# Edits to a minibinder against Prochlorococcus thymidylate kinase

The target was thymidylate kinase from Prochlorococcus.

Target sequence: MRGKFIVIEGIDGCGKTTQIDEISKWIPTSGLLRGKQKLVKTREPGGSLLGKKIRNLILDNHKDNKPSSLAELLLYSADRAEHISKTISPALENQDWVLSDRFCDSTLAYQGYGRNINLEIIKNIESIVCQGESPDLTIFLEISAEESVLRREKFIPDRMESEGIKFLEKVNEGFKLIAKEKNWTTISALQDINTITNEIKETLLKKFSRVNND

Starting binder sequence: NEALIRLLRLARDILEEKLEQARAEGSDEEEINALEEALRQAAVLIRAFENNDDDAPDAFVDFFRALRRV

This is the structural model for those sequences.
């Protein structure tokens, strides 16, 4: 029986990394894993050996050498294709659970809605790179673009976040549309860290616990 | 990795269409040269992945650098 594939999505500054770390520590002690199942914690970009090189290319951000929209789309897509083939699918087929920081719908949100790349082009690419993988649960950590920017003032700027608030507004609206269409679980990222963590835990228990399947 | 090779072939097809359009529109030599270099690097990269060459990650970096100019 294939393992469970869990994804956390949201714009930068919503706290995905913190929640991934907390949930990854909790799942092995939660009673959700059976027998010898383990949890694979991963992320996009950078979830494979080639993906790490791709991540470094993305982070190598020079003002005069910013990647074109096509180059950016292809980098994230290549990272995802490799990530699925080398990390996600093998783990799931080995009955292990996967907890990923981002997945396929990040590209639709950022490149589609954020950069206005033709959605049909993105869907064609996703049909190739996602290889039939679909999350069993996606959690959307929702935060306003304004709050995301305020939190990000305390971080070292990276390439993606030089785009400003209007870009993040488009991305956030994209995530909201995707979340509604795909019936994702939405959790406010304005809550404190422990409250968010507890809501994620409750969601996982409700969906995957034998008690809830009765 | 079949999905990655299919993605790279799609990228090559997109670049070929862009080059055809650039030539038809009379775009400058710098743009045409960048597209031609990106296509050359795409061919090298696709071959590297088809053959499971140890050089495939380096070929990917070279292709991406060429794409930045497109």
């Amino acid at each position: 029986m294939r393992g469970k594939f869990i994804v956390i999505e949201g714009i930068d500054g919503c706290g995905k990394t913190t929640q991934i770390d907390e949930i990854s520590k909790w799942i092995p002690t939660s009673g959700l894993l059976r027998g010898k199942q383990k949890l694979v914690k991963t992320r996009e970009p950078g979830g494979s050996l080639l993906g790490k090189k791709i991540r470094n290319l993305i982070l190598d951000n020079h003002k005069d050498n910013k990647p074109s929209s096509l180059a950016e789309l292809l980098l994230y897509s290549a990272d995802r294709a490799e990530h699925i083939s080398k990390t996600i699918s093998p783990a799931l087929e080995n009955q292990d659970w996967v907890l990923s920081d981002r997945f396929c719908d990040s590209t639709l949100a950022y490149q589609g809605y954020g950069r206005n790349i033709n959605l049909e082009i993105i869907k064609n690419i996703e049909s190739i790179v996602c290889q039939g993988e679909s999350p069993d649960l996606t959690i959307f950590l929702e935060i306003s673009a304004e709050e995301s920017v305020l939190r990000r003032e305390k971080f070292i700027p990276d390439r993606m976040e030089s785009e400003g608030i209007k870009f993040l507004e488009k991305v956030n609206e994209g995530f909201k549309l995707i979340a509604k269409e795909k019936n994702w679980t939405t959790i406010s990222a304005l809550q404190d860290i422990n409250t968010i963590t507890n809501e994620i835990k409750e969601t996982l228990l409700k969906k995957f616990s034998r008690v809830n399947n009765d | 990795n079949e999905a990655l090779i299919r993605l790279l072939r799609l990228a090559r097809d997109i670049l070929e269409e862009k080059l055809e359009q650039a030539r038809a529109e009379g775009s400058d030599e710098e743009e045409i040269n960048a597209l031609e270099e990106a296509l050359r690097q795409a061919a090298v990269l696709i071959r590297a992945f088809e053959n499971n060459d140890d050089d495939a990650p380096d070929a990917f970096v070279d292709f991406f650098r060429a794409l930045r100019r497109v």

All structures and effects on binding described here were computed predictions rather than measurements.

## L7R/P57A

The first mutant changed binder Leu7, which lay in helix 1 against target Leu74, Ser77, Ala78, Ile125 and Val129, and binder Pro57, which met target Leu50 and Lys53 from helix 3. The predicted verdict was reduced binding, so the starting design remained the baseline. The mutant could not be placed reliably on the target. A charge in this largely nonpolar site was a plausible cause, although neither edit was tested alone.

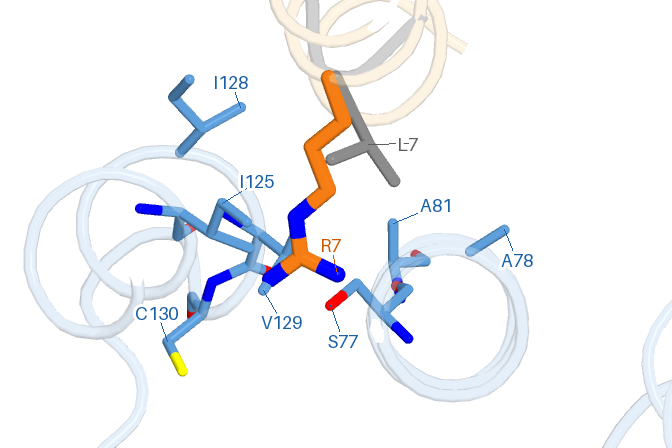
L7R overlaid on the earlier pose, with the old side chain in gray, the new in orange and target residues, including Ser77, Ala78, Ile125 and Val129, in blue. Dashes in these pictures mark polar contacts in a single prediction; the text follows the consensus of the predictions, so the two can differ.

## N1Q/L4F

Binder Asn1 hydrogen-bonded to target Glu82 and Ser85, while binder Leu4, in helix 1, touched target Ala78. The mutant was annotated as probably a worse binder and was dropped. Its binding mode was uncertain. The longer amide may have disturbed the hydrogen bonds, or the ring may have crowded the target helix.

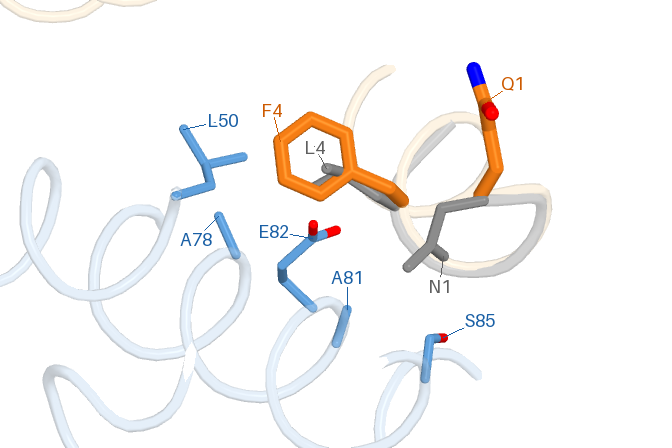
N1Q and L4F with target Leu50, Ala78, Glu82 and Ser85.

## L4V/L15Q

Two leucines in binder helix 1 were replaced: Leu4, beside target Ala78, and Leu15, which only grazed target Leu70. With these edits applied, binding was expected to go down, and the baseline stood. No dependable complex emerged. Both edits reduced nonpolar surface, which could have weakened the interface or the binder's own packing.

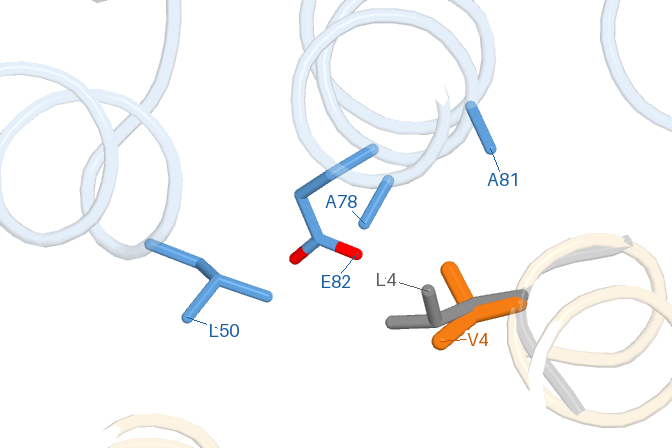
L4V with target Leu50, Ala78, Ala81 and Glu82.

## F49E/F60A

Binder Phe49, in helix 2, touched target Leu50, and binder Phe60, in helix 3, rested on target Ile54, Leu75 and Ala78. The computed verdict was greatly improved binding, and this mutant became the baseline.

Glu49 made no persistent target contact, while Ala60 touched target Leu50. Binder Phe64 gained contacts with target Leu50, Ile54 and Ala78, although binder Asn1 lost its hydrogen bonds and binder Pro57 left target Leu50. Removing bulk probably let Phe64 settle onto the surface that the two rings had covered, but the contribution of each edit was not isolated.

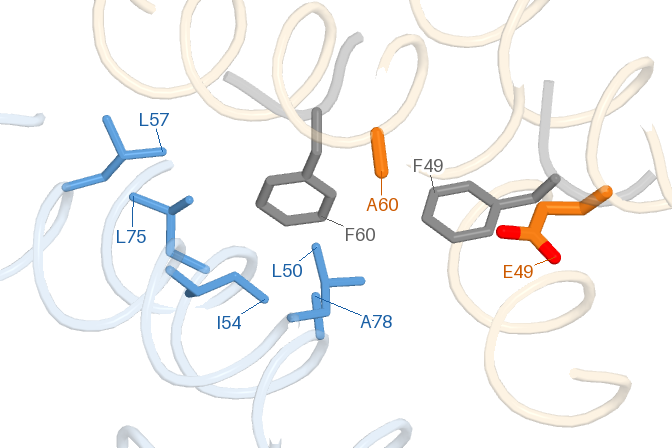
F49E and F60A with target Leu50, Ile54, Leu75 and Ala78.

## A60F/R68A

This mutant restored phenylalanine at binder position 60, next to target Leu50, and truncated Arg68 in the same helix. That arginine hydrogen-bonded to the backbone of target Leu57, Asp60 and Asn65 and to the Asn65 side chain, and lay against target Leu57, Asn65, Pro67 and Leu75. The mutant was judged probably a much worse binder and was not kept. It had no reliable placement, plausibly because the hydrogen-bond network was gone, though renewed crowding at position 60 may have contributed.

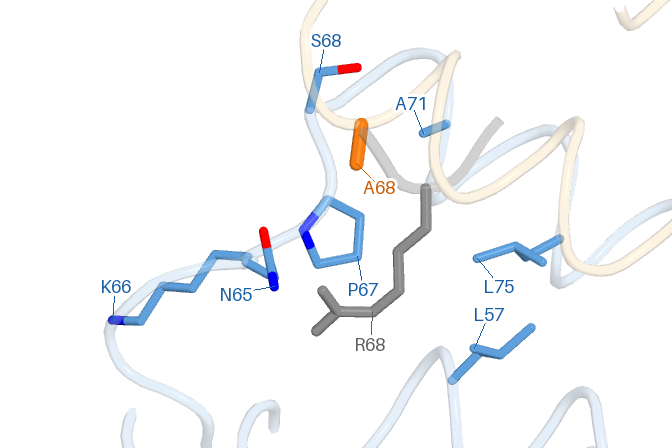
R68A with target Leu57, Asn65, Pro67 and Leu75.

## R68N

Binder Arg68, with its hydrogen bonds to target Leu57, Asp60 and Asn65, was next changed alone. With asparagine there, binding was predicted to fall sharply, and the baseline was retained. The bound arrangement was unresolved. Asparagine can donate hydrogen bonds, but it probably lacked the reach and the broad, charged guanidinium group needed to engage several backbone carbonyls at once.

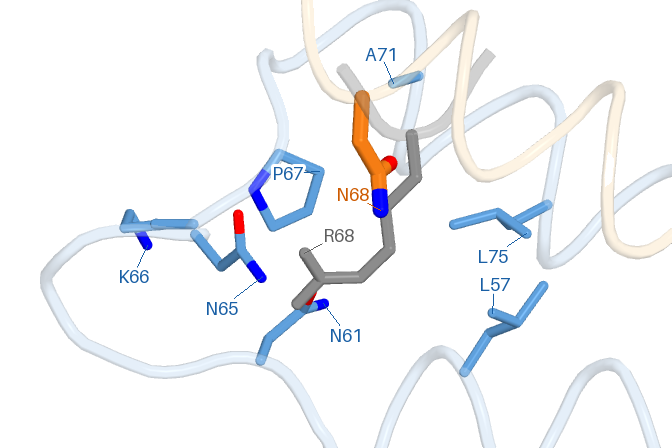
R68N with target Leu57, Asn61, Asn65 and Pro67.

## L4S/F64W

Binder Leu4 contacted target Ala78, and binder Phe64, in helix 3, sat among target Leu50, Ile54, Leu75 and Ala78. The modelled verdict was greatly reduced binding, and the edits were discarded. No trustworthy contacts could be assigned. Tryptophan may have been too large for the site, while serine removed nonpolar surface and may have weakened helix 1.

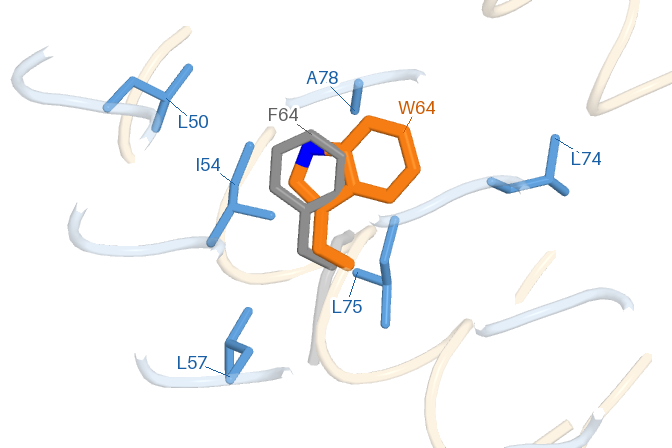
F64W with target Leu50, Ile54, Leu75 and Ala78.

## L10D

Leu10, in binder helix 1, leaned on target Ile125 and Ile128. The aspartate mutant was annotated as probably a far worse binder and was set aside. It found no well-defined position on the target. A short carboxylate facing two isoleucines would likely have shed water without gaining a polar partner.

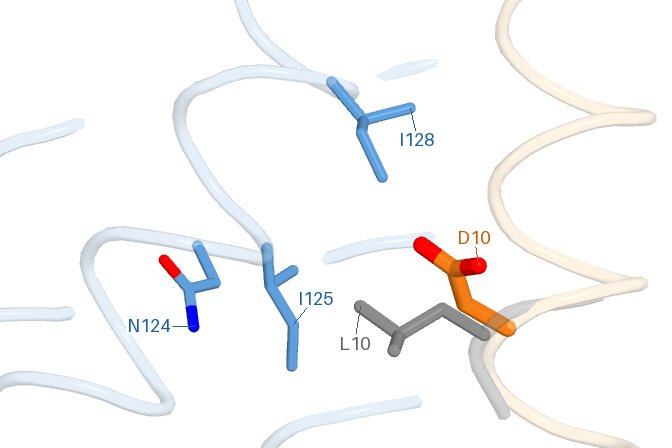
L10D with target Asn124, Ile125 and Ile128.

## F64Q/R68K

Binder Phe64 covered the nonpolar patch around target Ile54 and Leu75, and binder Arg68 bonded to the target backbone at Leu57, Asp60 and Asn65. With both replaced, binding was expected to drop steeply, so the baseline held. The complex could not be modelled with confidence. Glutamine probably suited the patch poorly, and lysine kept the charge but not the hydrogen-bonding geometry of arginine; either could have explained the loss.

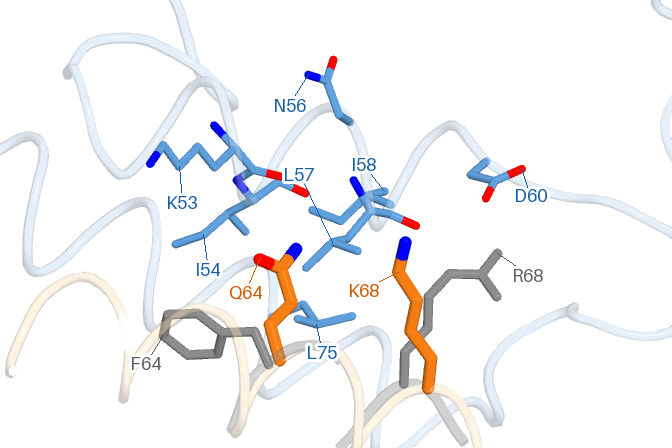
F64Q and R68K overlaid on the earlier pose, with target Ile54, Leu57, Asp60 and Leu75.

## A3I

Ala3, near the start of binder helix 1, touched target Gln131. The predicted verdict on A3I was reduced binding, and alanine was kept. Ile3 instead met target Ala81 and Val129. Binder Leu15 gained a contact with target Leu74, while binder Leu4 lost target Ala78. The larger side chain may have nudged the helix, offsetting the value of its new nonpolar contacts.

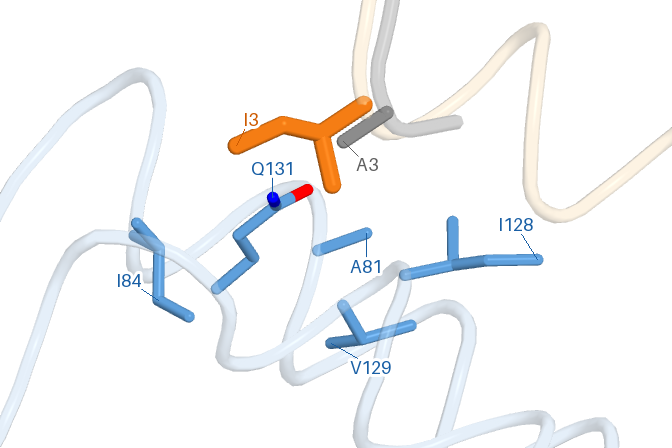
A3I with target Ala81, Val129 and Gln131.

## I14V/L67I

Ile14, in binder helix 1, contacted target Leu70, and Leu67, in binder helix 3, contacted target Ala71, Leu74 and Leu75. This mutant was judged probably a worse binder and was not carried forward. Val14 still reached target Leu70, but Ile67 lost target Ala71. Binder Leu10 also lost target Ile128, while binder Asn1 regained its hydrogen bonds to target Glu82 and Ser85. Those bonds apparently did not compensate for looser nonpolar packing.

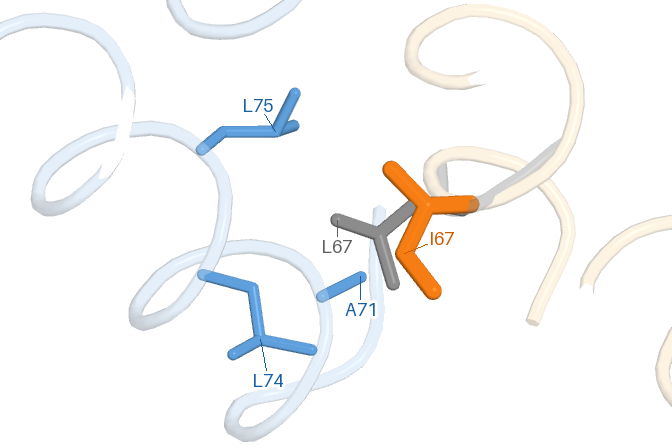
L67I with target Ala71, Leu74 and Leu75.

## R6Y/R68Q

Binder Arg6, in helix 1, lay against target Ile128, and binder Arg68 held the target backbone at Leu57, Asp60 and Asn65. With these edits applied, binding was predicted to go down greatly, leaving the baseline unchanged. No credible pose was obtained. Given the R68N result, losing Arg68 was the likelier cause, although an effect of Tyr6 could not be excluded.

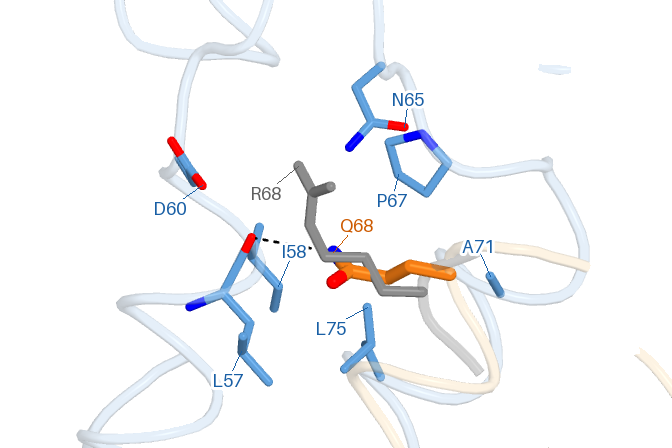
R68Q with target Leu57, Asp60, Asn65 and Pro67.

## V70A

Val70, the binder's C-terminal residue, only brushed target Ser68 and Ala71. The computed verdict was reduced binding, so valine stayed. Ala70 had no stable target contact, and binder Leu10, Phe64 and Leu67 lost target Ile125, Leu50 and Leu75, respectively. The valine may therefore have helped seat the whole binder despite its marginal direct contact.

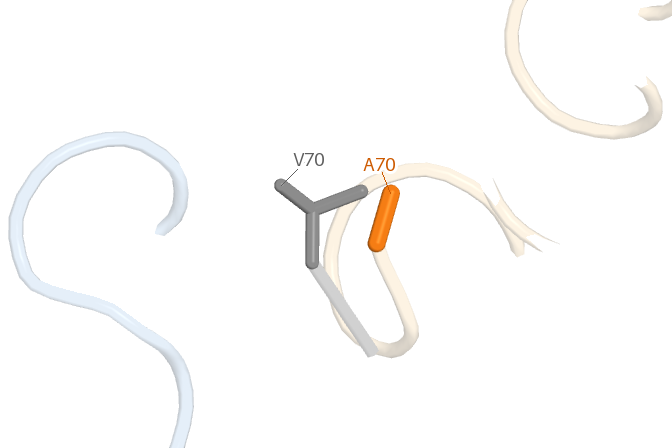
V70A, with no target residue near enough to be drawn.

## L67Y

Binder Leu67 fitted against Ala71, Leu74 and Leu75 on one target helix. The tyrosine mutant was annotated as probably a much worse binder and was rejected. Tyr67 kept target Ala71 and Leu74 but not Leu75. Binder Leu10 lost target Ile125 and Ile128, binder Lys18 lost target Leu70, and binder Glu49 approached the like-charged target Glu82. Binder Asn1 did gain a hydrogen bond to target Glu82, and binder Leu7 a contact with target Leu74, but the ring probably wedged the binder into a poorer orientation.

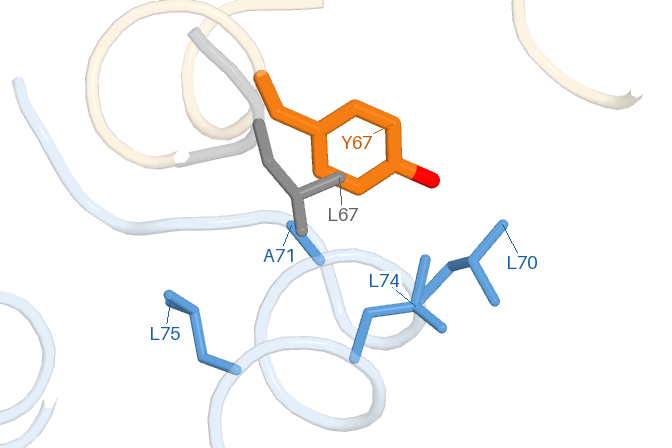
L67Y with target Leu70, Ala71, Leu74 and Leu75.

## L4R/I14T

In binder helix 1, Leu4 and Ile14 touched target Ala78 and Leu70, respectively. With both edits applied, binding was expected to fall sharply, and the baseline was kept. The mutant's placement was too uncertain to interpret. A charged and a polar side chain on the helix's nonpolar face were both plausible liabilities.

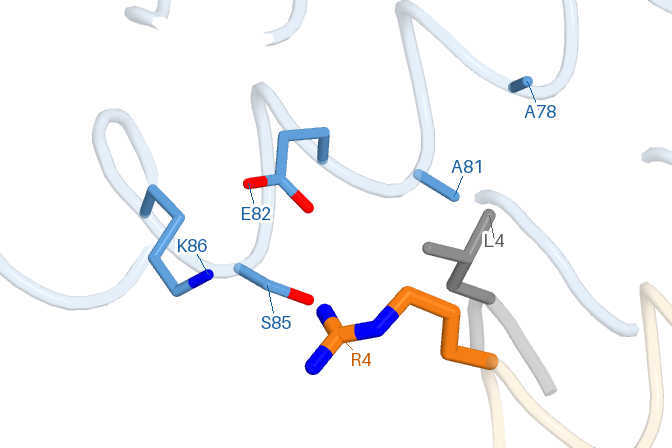
L4R overlaid on the earlier pose, with target Ala78, Ala81, Glu82 and Ser85.

## L10Y/F64Y

Binder Leu10 rested on target Ile125 and Ile128, and binder Phe64 on target Leu50, Ile54, Leu75 and Ala78. The predicted verdict was improved binding, and both edits entered the baseline.

Tyr10 kept both isoleucine contacts and added packing and a hydrogen bond with target Asn124, while Tyr64 had the same partners as the phenylalanine. Binder Leu4, Ala60 and Leu67 lost target Ala78, Leu50 and Ala71, respectively. The new contacts suggested a benefit from Tyr10, which combined a nonpolar ring with a polar tip, but no mutant separated the two edits.

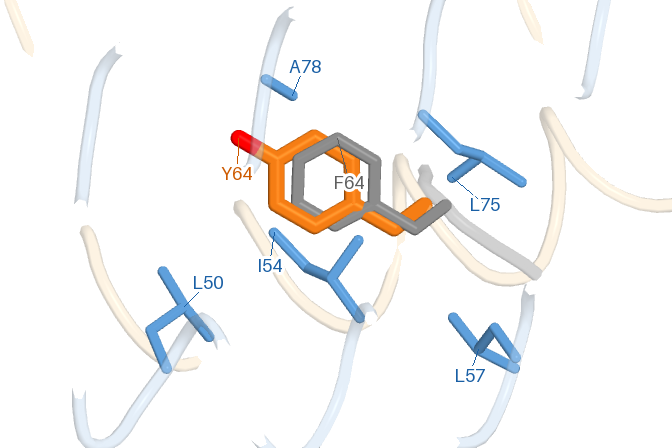
F64Y with target Leu50, Ile54, Leu75 and Ala78.

## I14L

Binder Ile14 had target Leu70 as its only partner. The leucine mutant was judged probably a better binder and became the baseline. Leu14 bridged target Leu70 and Ile121, binder Leu67 recovered target Ala71, and binder Val70 formed a backbone-to-backbone hydrogen bond with target Ser68. Branching farther from the backbone probably gave leucine a better fit without adding volume.

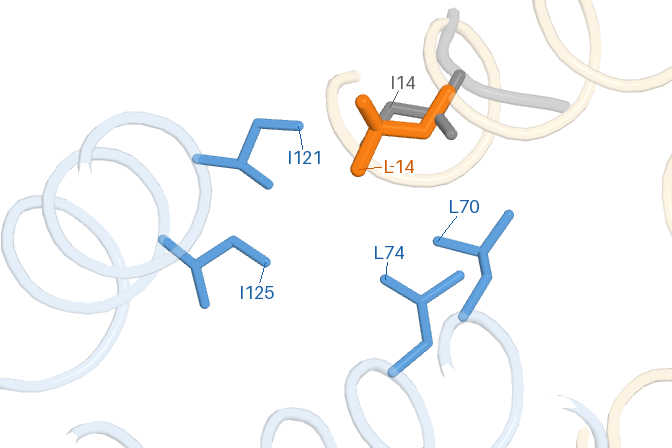
I14L with target Leu70, Leu74, Ile121 and Ile125.

## L10Y/I14L/F49E/F60A/F64Y

The best design combined these retained edits. It was predicted to bind far better than the starting design, and its interface was modelled with confidence.

Final binder sequence: NEALIRLLRYARDLLEEKLEQARAEGSDEEEINALEEALRQAAVLIRAEENNDDDAPDAAVDFYRALRRV

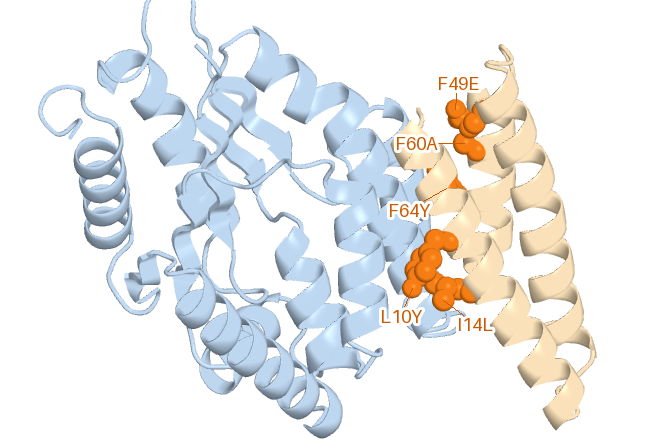
The final complex, with the target in pale blue, the binder in pale orange and side chains that differ from the start as orange spheres.

The predictions favored a mostly nonpolar face on binder helices 1 and 3, with hydrogen bonds at its margins. On helix 1, this meant Leu7 against target Ser77, Ala78 and Val129, leucine at position 14 spanning target Leu70 and Ile121, and a large uncharged residue at position 10 over target Ile125 and Ile128, where tyrosine also reached target Asn124. On helix 3, they favored phenylalanine or tyrosine at position 64, leucine at 67 and, most clearly, arginine at 68 to bond with the target backbone, followed by valine at the C terminus. A small residue at position 60 was favored together with glutamate at 49.

The predictions disfavored replacing binder Arg68, placing aspartate at position 10, enlarging Ala3 to isoleucine or Leu67 to tyrosine, and trimming Val70. On the weaker evidence of paired edits, they also argued against charged or strongly polar side chains at binder positions 4, 7, 14 and 64, tryptophan at 64, and keeping phenylalanine at both 49 and 60.